User: An asparagine stands out on one helix of this largely hydrophobic site. The target is a bacterial 4a-hydroxytetrahydrobiopterin dehydratase, and the binder is a nanobody.

Target sequence: MEDKTPLNEEEVAQALRTLPGWRVEGKELCKDYRFENFQQINRFLPRLAATIVEQNHHPDFVFAPGEKRLSIRTTTHSTGGLTQADLDLARALEREARS

Starting nanobody: QVQLQESGGGLVQAGGSLRLSCAASGTTFIPYLNGWYRQAPGKERELVASIYWDGSTNYADSVKGRFTISRDNAKNTVYLQMNSLKPEDTAVYYCAVFALLREPELRLRFYWGQGTQVTVSS

A model of the two together, with the target as the first chain:
């Protein structure tokens, strides 16, 4: 059975050492992805969709198309904090961001 | 809230055709990217076809020339026309969308449906 206990601050800080560009804001794990062109965005979004479906964990997104920036935020709403599921999603997204 | 409902799946003989539909309902949105995915038993889910806000499309190599994605923005519906079906096209087909919503800043949200079964007999 998967452990959905919220992570403490030390556990999160340790995980962030291997997640460059990710940060904690309140109860959310966040990263801004900036792209050079829409072709890069269009290649990234289908991979993001596949990752969300595989992980069964849904982040929030803020999209600024003029800046070609996608801001991703993830949290575990049922616990009101961050869990291993949020860290796993962030790690999976980092693998997909490398083309 | 946006809900996606797939339809049009079923059993068809090899060489046949099916047309899948994906109707969206709920909150008004701009579809930035619609996609069809499929998952065969024991295999990973794969992207089959996608259509972007500007109308450009992309297809997996395995379906190029046989499948066509299209969108009717007035009906909030995306279609997948599947021709020359093969037994290896047997899978559950899922539609998905990256939707642009105004809340109060522009947000991109991902939605996906429950899937529809396509079975192609030899």
């Amino acid at each position: 059975m998967e452990d959905k206990t919220p992570l403490n601050e030390e556990e999160v800080a340790q995980a962030l050492r291997t997640l460059p560009g990710w940060r904690v804001e309140g109860k959310e794990l966040c990263k801004d992805y900036r792209f050079e062109n829409f072709q890069q965005i269009n290649r990234f979004l289908p991979r993001l969709a596949a990752t969300i479906v595989e992980q069964n964990h849904h982040p929030d997104f803020v999209f600024a198309p003029g800046e070609k920036r996608l801001s991703i935020r993830t949290t575990t709403h049922s616990t009101g904090g961050l869990t291993q599921a949020d860290l796993d999603l962030a790690r999976a997204l980092e693998r997909e961001a490398r083309s | 809230q946006v809900q996606l409902q797939e339809s049009g799946g079923g059993l068809v003989q090899a060489g046949g055709s099916l047309r899948l539909s994906c109707a969206a309902s709920g909150t008004t949105f701009i579809p930035y990217l619609n996609g069809w995915y499929r998952q065969a038993p024991g295999k990973e889910r794969e992207l089959v076809a996608s259509i972007y806000w500007d109308g450009s499309t992309n297809y997996a190599d395995s379906v190029k020339g046989r499948f066509t994605i299209s969108r009717d923005n007035a009906k909030n519906t995306v279609y997948l026309q599947m021709n020359s079906l093969k037994p290896e096209d047997t899978a559950v087909y899922y539609c998905a969308v990256f939707a642009l919503l105004r809340e109060p800043e522009l947000r991109l949200r991902f939605y996906w449906g429950q899937g529809t079964q396509v079975t192609v007999s030899s």

How do they meet?

Reply: Every structure and outcome here comes from computation, not from measured affinities. Numbering runs sequentially along each chain, with no antibody scheme.

That asparagine is the target's Asn42, which hydrogen-bonds to the binder's Tyr32 in CDR1. The target's helical face continues through Leu45, Pro46, Ala49 and Val53, beside a strand carrying Phe61 and Phe63. The binder's CDR3 spans helix and strand. The starting nanobody is the initial running best.

User: Tell me plainly whether Tyr32 to Ile, Tyr52 to Ser, Glu105 to Asp and Arg107 to Tyr together help or harm predicted binding.

Reply: They harm it greatly, and the mutant has no reliable placement. Both original tyrosines hydrogen-bond to the target's Asn42, with Tyr52 of CDR2 reaching its backbone. Losing them may matter, but the CDR3 swaps cannot be excluded.

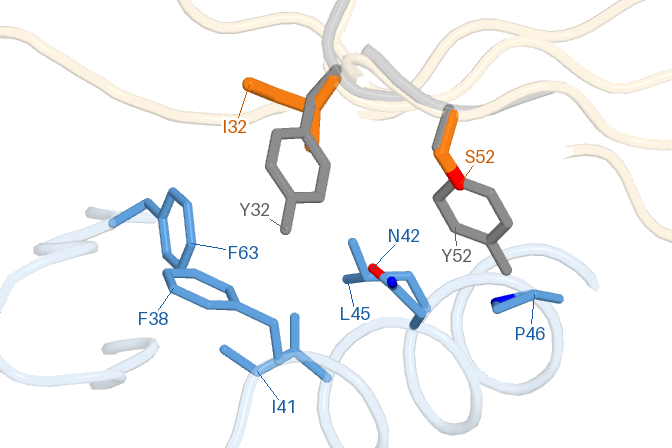
Tyr32 to Ile and Tyr52 to Ser, laid onto the earlier pose near target Asn42, Leu45 and Pro46, with old side chains gray, new ones orange and target residues blue. Dashes in these pictures mark polar contacts in a single prediction; some don't hold up in repeat predictions, and the text doesn't count them.

User: True or false: Leu33 to Phe, Tyr52 to Thr and Phe110 to Trp would boost predicted affinity.

Reply: False; it falls sharply, and the docking becomes uncertain. In the running best, Leu33 rests on the target's Leu45 and Pro46, and Phe110 on its Ala49, Ile52 and Val53. Both grow while position 52 shrinks, so no single cause emerges.

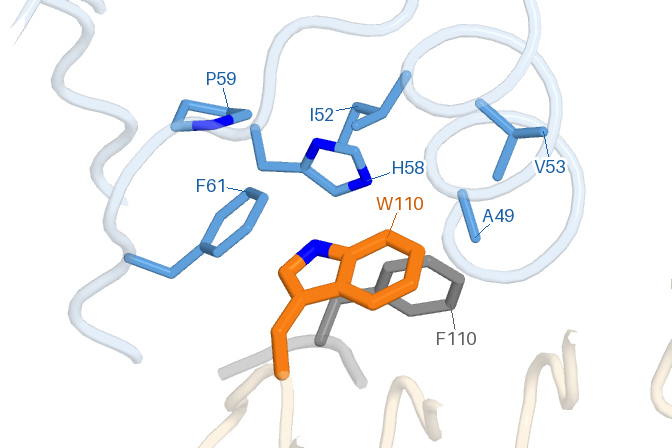
Phe110 to Trp, near target Ala49, Ile52, Val53 and Phe61.

User: What is the expected binding outcome of Leu106 to Ala?

Reply: Probably much weaker binding, with no dependable pose. This CDR3 leucine lies against the target's Pro65 and forms a backbone hydrogen bond with its Phe63. Alanine could still make that bond, so the contacts don't fully explain the drop.

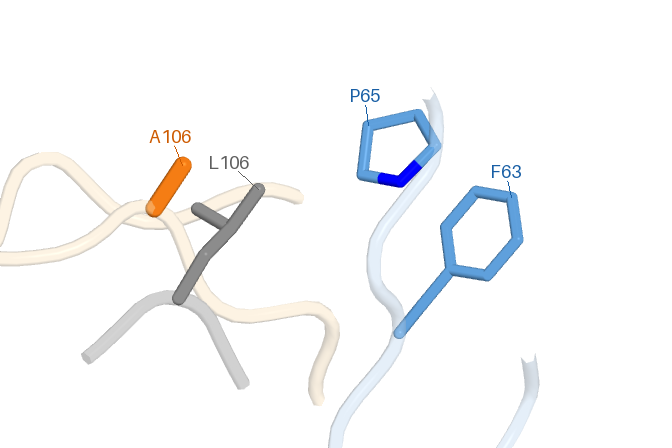
Leu106 to Ala, near target Phe63 and Pro65.

User: Good or bad for predicted binding: Tyr52 to Met?

Reply: Bad. Methionine still touches the target's Asn42 but has no hydroxyl to bond with its backbone. The binder's framework Tyr37 also loses its bond to the backbone of target Pro46. New hydrophobic contacts elsewhere apparently don't compensate in this pose.

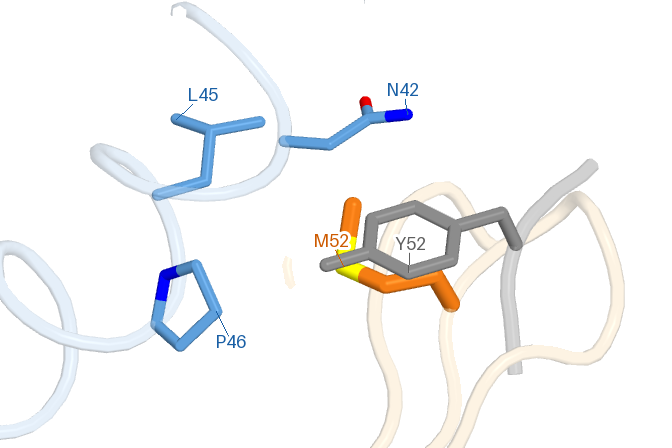
Tyr52 to Met, near target Asn42, Leu45 and Pro46.

User: Is the mutant with Leu33 to Phe, Trp53 to Ser, Arg109 to Asp and Phe110 to Trp a predicted upgrade over the running best?

Reply: Yes, and it becomes the running best. The pose shifts: the binder's Phe33 lies on the target's Ala49 and Val53, and Trp110 reaches its His58 and Phe61. The binder's Tyr32 adds packing against target Asn42 and Pro46. Ser53, replacing a tryptophan with no stable contact, only grazes the target.

The salt bridge from Arg109 to target Asp60 goes, as do the hydrogen bonds from the binder's Tyr37 and Tyr52. Broader aromatic packing may outweigh those losses, though no swap is isolated.

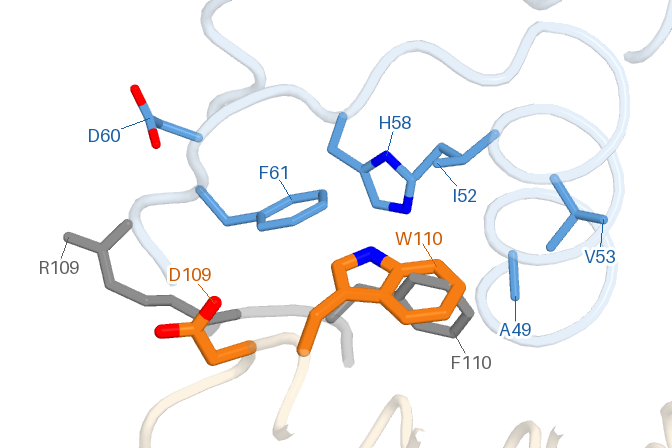
Phe110 to Trp and Arg109 to Asp, near target Ala49, Ile52, His58, Asp60 and Phe61.

User: Do Tyr32 to Gln, Tyr52 to Lys, Ser53 to Tyr and Leu100 to Val help or harm predicted binding?

Reply: They harm it badly, leaving no credible placement. Tyr52 now rests on the target's Ala49 and Ala50, and Leu100 on its Leu45 and Phe63. Trading both tyrosine rings for flexible polar chains plausibly suits this greasy surface poorly, but the effects can't be separated.

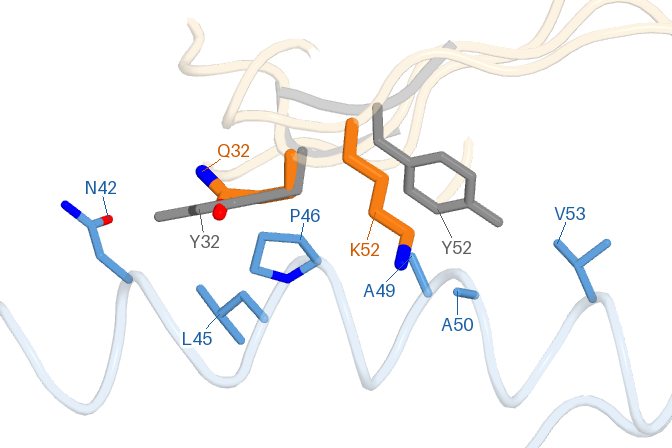
Tyr32 to Gln and Tyr52 to Lys, near target Asn42, Leu45, Pro46, Ala49 and Ala50.

User: True or false: Phe98 to Leu would raise predicted affinity.

Reply: False; it drops steeply, and the pose is no longer trustworthy. Phe98, in CDR3, sits among the target's Leu45, Leu48, Ala49 and Phe61, where helix meets strand. Leucine is also hydrophobic, so the size and flat shape of the ring probably matter.

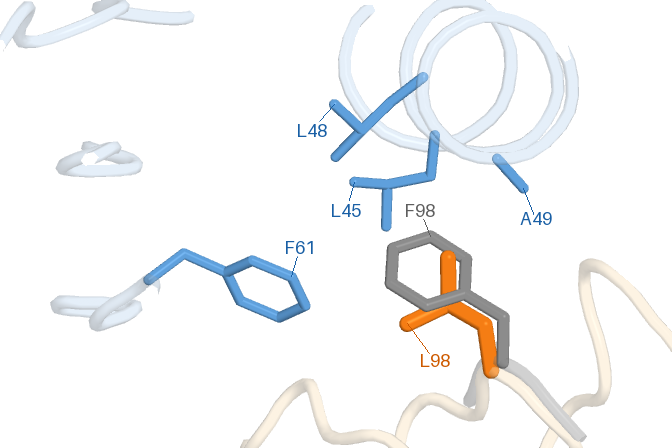
Phe98 to Leu, near target Leu45, Leu48, Ala49 and Phe61.

User: What should we expect from Phe33 to Tyr?

Reply: Probably unchanged binding, so Phe33 stays. Either ring covers the target's Ala49 and Val53, and the added hydroxyl gains no hydrogen bond to the target.

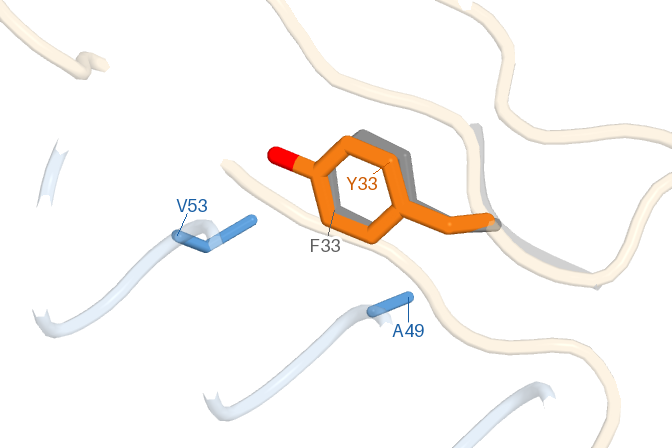
Phe33 to Tyr, near target Ala49 and Val53.

User: Good or bad for modelled binding: Leu106 to Phe?

Reply: Good, and this mutant is the new running best. Phenylalanine keeps the leucine's contacts with the target's Phe63 and Pro65 and also reaches its Phe38. That extra aromatic contact may account for the gain over leucine.

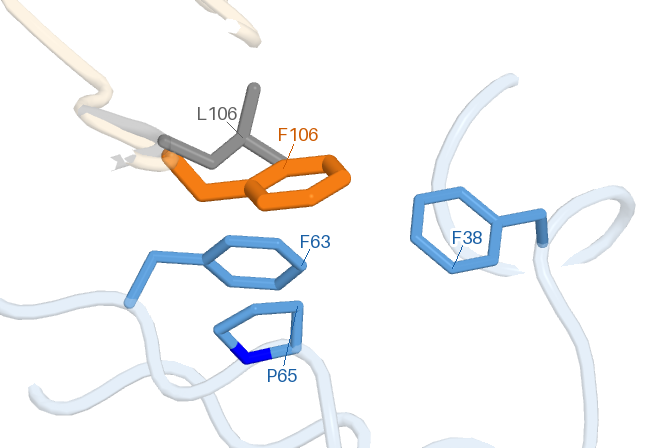
Leu106 to Phe, near target Phe38, Phe63 and Pro65.

User: Is Glu105 to Gly a predicted upgrade?

Reply: No, it's a sideways move and isn't kept. In the present pose, this CDR3 glutamate has no lasting contact, and glycine merely brushes the target's Phe63. Little is lost or gained.

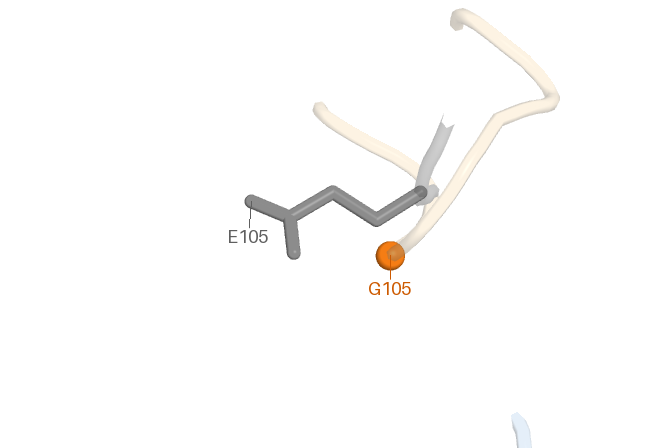
Glu105 to Gly, with no target residue close enough to be drawn.

User: Tell me plainly whether Phe106 to Gly helps or harms predicted binding.

Reply: Neither, really, so Phe106 stays. Glycine gives up the target's Phe38 and only skims its Phe63 and Pro65. The contacts don't explain why this costs so little when alanine fares so poorly in the starting design. The shifted pose may depend less on this side chain, or glycine's flexibility may compensate.

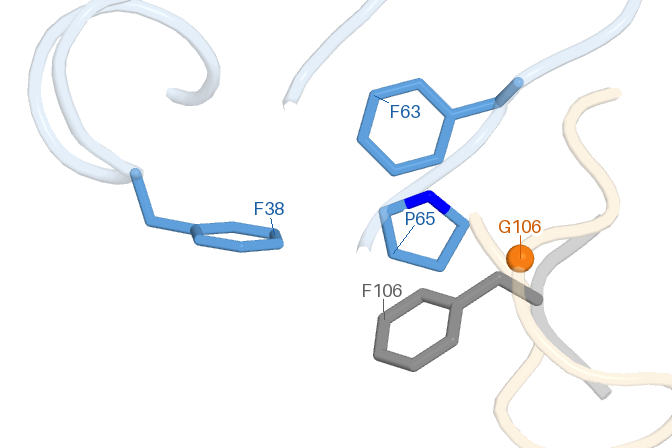
Phe106 to Gly, near target Phe38, Phe63 and Pro65.

User: True or false: Tyr32 to Lys, Phe33 to Leu, Arg102 to Leu and Phe106 to Trp would boost computed affinity.

Reply: False; it plunges, and no convincing pose remains. The mutant removes both CDR1 rings lying along the target's helix from Asn42 to Val53, a plausible cause. The CDR3 swaps, both near target Phe38, could also contribute.

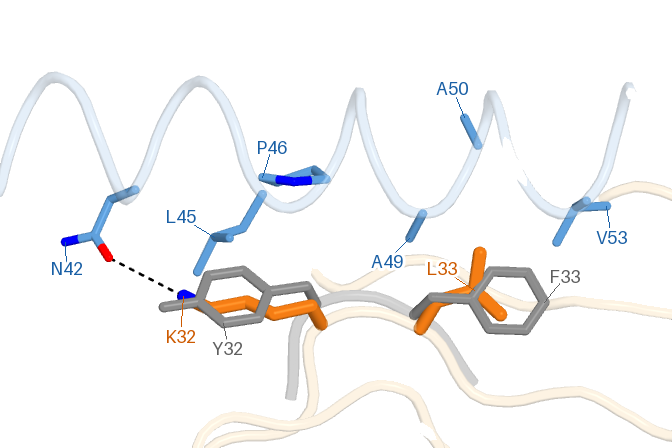
Tyr32 to Lys and Phe33 to Leu, near target Asn42, Leu45, Pro46, Ala49 and Val53.

User: What is the expected outcome of Asn58 to Lys, Glu105 to Gly and Phe106 to Gly?

Reply: Probably diminished binding. Lys58, in CDR2, gains a salt bridge to the target's Glu54, but the ring at 106 is gone and the binder's Tyr52 slips off target Ala49. Each glycine is tolerated alone. Together they might loosen the loop too much, though the lysine's effect is unknown.

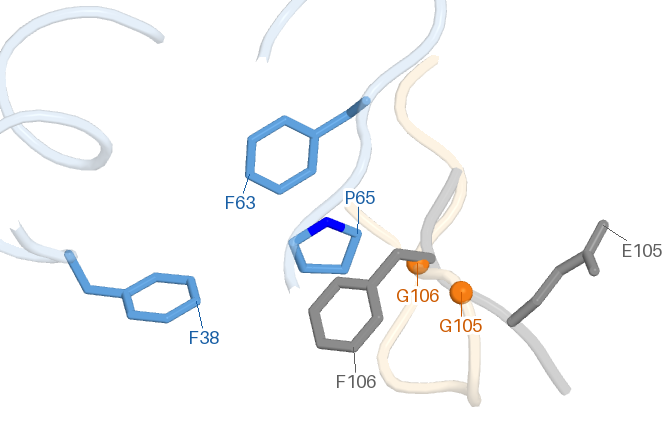
Phe106 to Gly and Glu105 to Gly, near target Phe38, Phe63 and Pro65.

User: Good or bad for predicted binding: Tyr52 to Thr, Asn58 to Lys and Phe106 to Gly?

Reply: Good, and all three carry forward into the running best. The new residues make only glancing contact: Thr52 with the target's Pro46 and Ala50, Lys58 with its Glu54, and Gly106 with its Phe63 and Pro65. Meanwhile the binder's Phe33 gains target Ala50 and its Leu108 gains target Phe63, while Trp110 leaves target Ile52 and His58. A smaller residue at 52 may let Phe33 settle, but the contacts give no clear explanation.

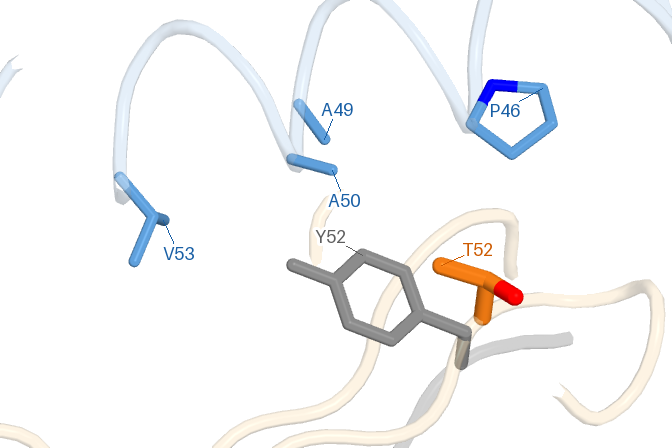
Tyr52 to Thr, near target Pro46, Ala49, Ala50 and Val53.

User: Is the mutant with Ser53 to Tyr, Phe98 to Val, Gly106 to Trp and Trp110 to Phe a predicted upgrade?

Reply: No, it's a large downgrade with no reliable docking. Bulk arrives at lightly touching positions, while both rings against the target's Ala49 and Phe61 shrink or vanish. Given the leucine result at 98, valine is a likely suspect.

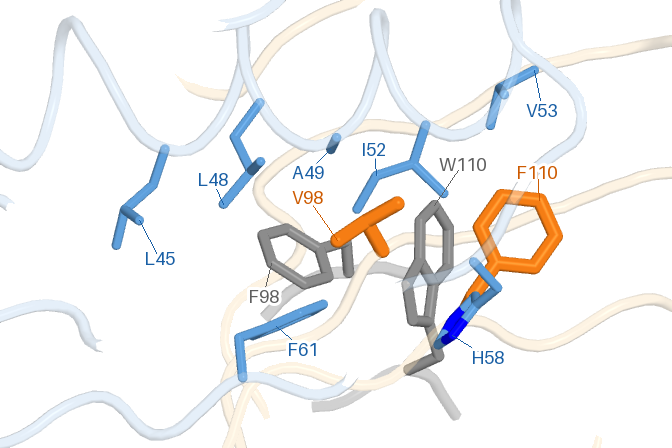
Phe98 to Val and Trp110 to Phe, near target Leu45, Leu48, Ala49, Val53 and Phe61.

User: Does Tyr32 to His help or harm modelled binding?

Reply: It harms it. Histidine still lies against the target's Asn42, Leu45 and Pro46, but the hydrogen bond to Asn42 disappears. The shorter side chain probably can't reach as tyrosine's hydroxyl does.

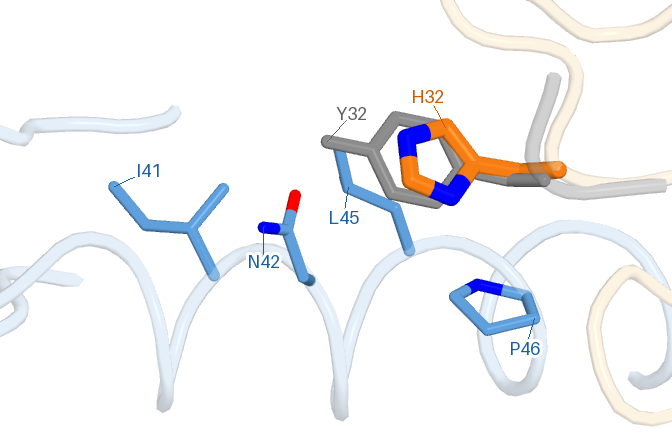
Tyr32 to His, near target Asn42, Leu45 and Pro46.

User: True or false: Leu100 to Ile would boost predicted affinity.

Reply: False; it stays level, and Leu100 remains. Isoleucine keeps the contact with the target's Phe63 and adds its Leu45. This CDR3 spot seems to accept either similarly sized hydrophobic chain.

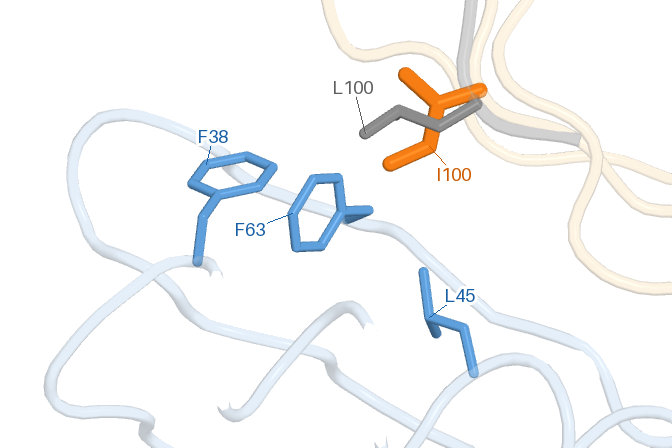
Leu100 to Ile, near target Phe38, Leu45 and Phe63.

User: What is the expected outcome of Tyr32 to Ile alone?

Reply: Probably far weaker binding. Isoleucine keeps the target's Leu45 and Pro46 but loses both the bond and the packing with its Asn42. The binder's Phe33 and Phe98 also shed contacts. Histidine costs less, which suggests that the ring and the hydroxyl each contribute.

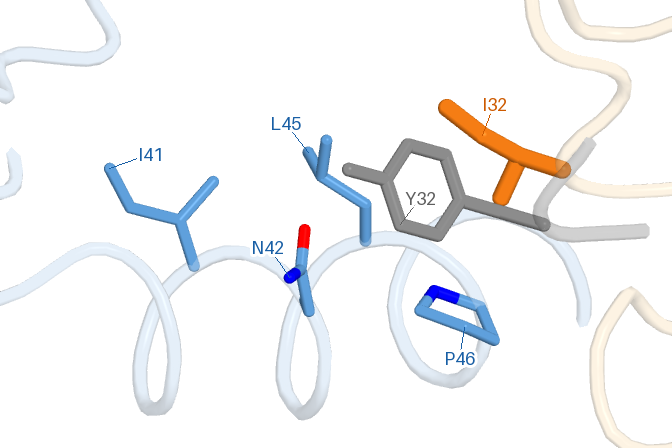
Tyr32 to Ile, near target Asn42, Leu45 and Pro46.

User: Good or bad for predicted binding: Ser53 to Phe, Gly106 to Leu, Asp109 to Arg and Trp110 to Tyr?

Reply: Very bad, and the placement becomes doubtful. Trp110 covers the target's Ala49, Val53 and Phe61, while the other original residues only graze the surface. A smaller, more polar ring at 110 or renewed bulk at 53 might be responsible, but neither is tested alone.

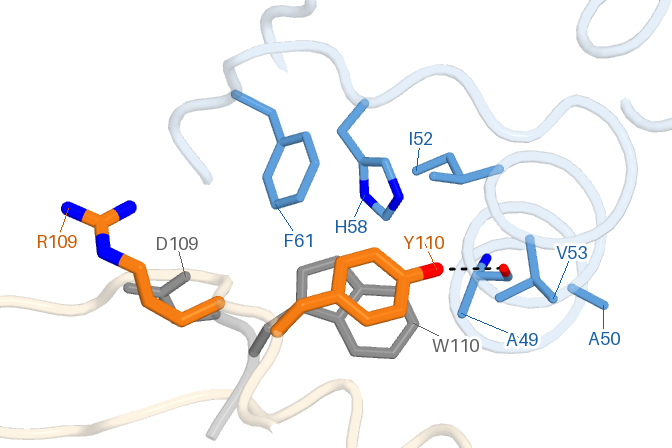
Trp110 to Tyr and Asp109 to Arg, near target Ala49, Val53, His58 and Phe61.

User: Which design comes out best overall?

Reply: The running best with Phe33, Thr52, Ser53, Lys58, Gly106, Asp109 and Trp110. It is predicted to bind far better than the start, with a confidently modelled interface.

Final nanobody: QVQLQESGGGLVQAGGSLRLSCAASGTTFIPYFNGWYRQAPGKERELVASITSDGSTKYADSVKGRFTISRDNAKNTVYLQMNSLKPEDTAVYYCAVFALLREPEGRLDWYWGQGTQVTVSS

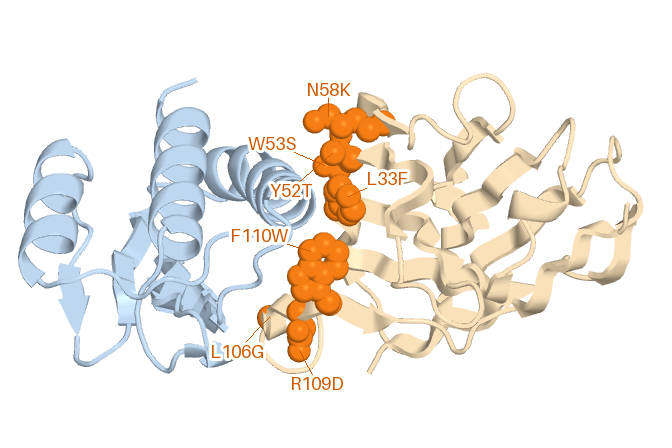
The whole final complex, with the target pale blue, the binder pale orange and side chains that differ from the start as orange spheres.

User: What does this target want from a binder?

Reply: The predictions favor aromatic rings along its hydrophobic helix and strand, plus a hydrogen bond to its Asn42. Tyrosine at binder position 32 supplies that bond while covering target Leu45 and Pro46. Phenylalanine at 98 fits among target Leu45, Leu48, Ala49 and Phe61.

Around target Ala49 and Val53, they favor phenylalanine or tyrosine at 33 and tryptophan at 110, although those rings gain only as part of a group of swaps. Leucine or isoleucine at 100, along with Leu108, covers target Phe63. Position 106 depends on context, accepting phenylalanine or glycine in the shifted pose.

The predictions argue against replacing Tyr32 or shrinking Phe98. Every mutant that puts a ring back at 53 also fares poorly, though always alongside other swaps. Salt bridges at the rim appear dispensable, since the best design relies on none.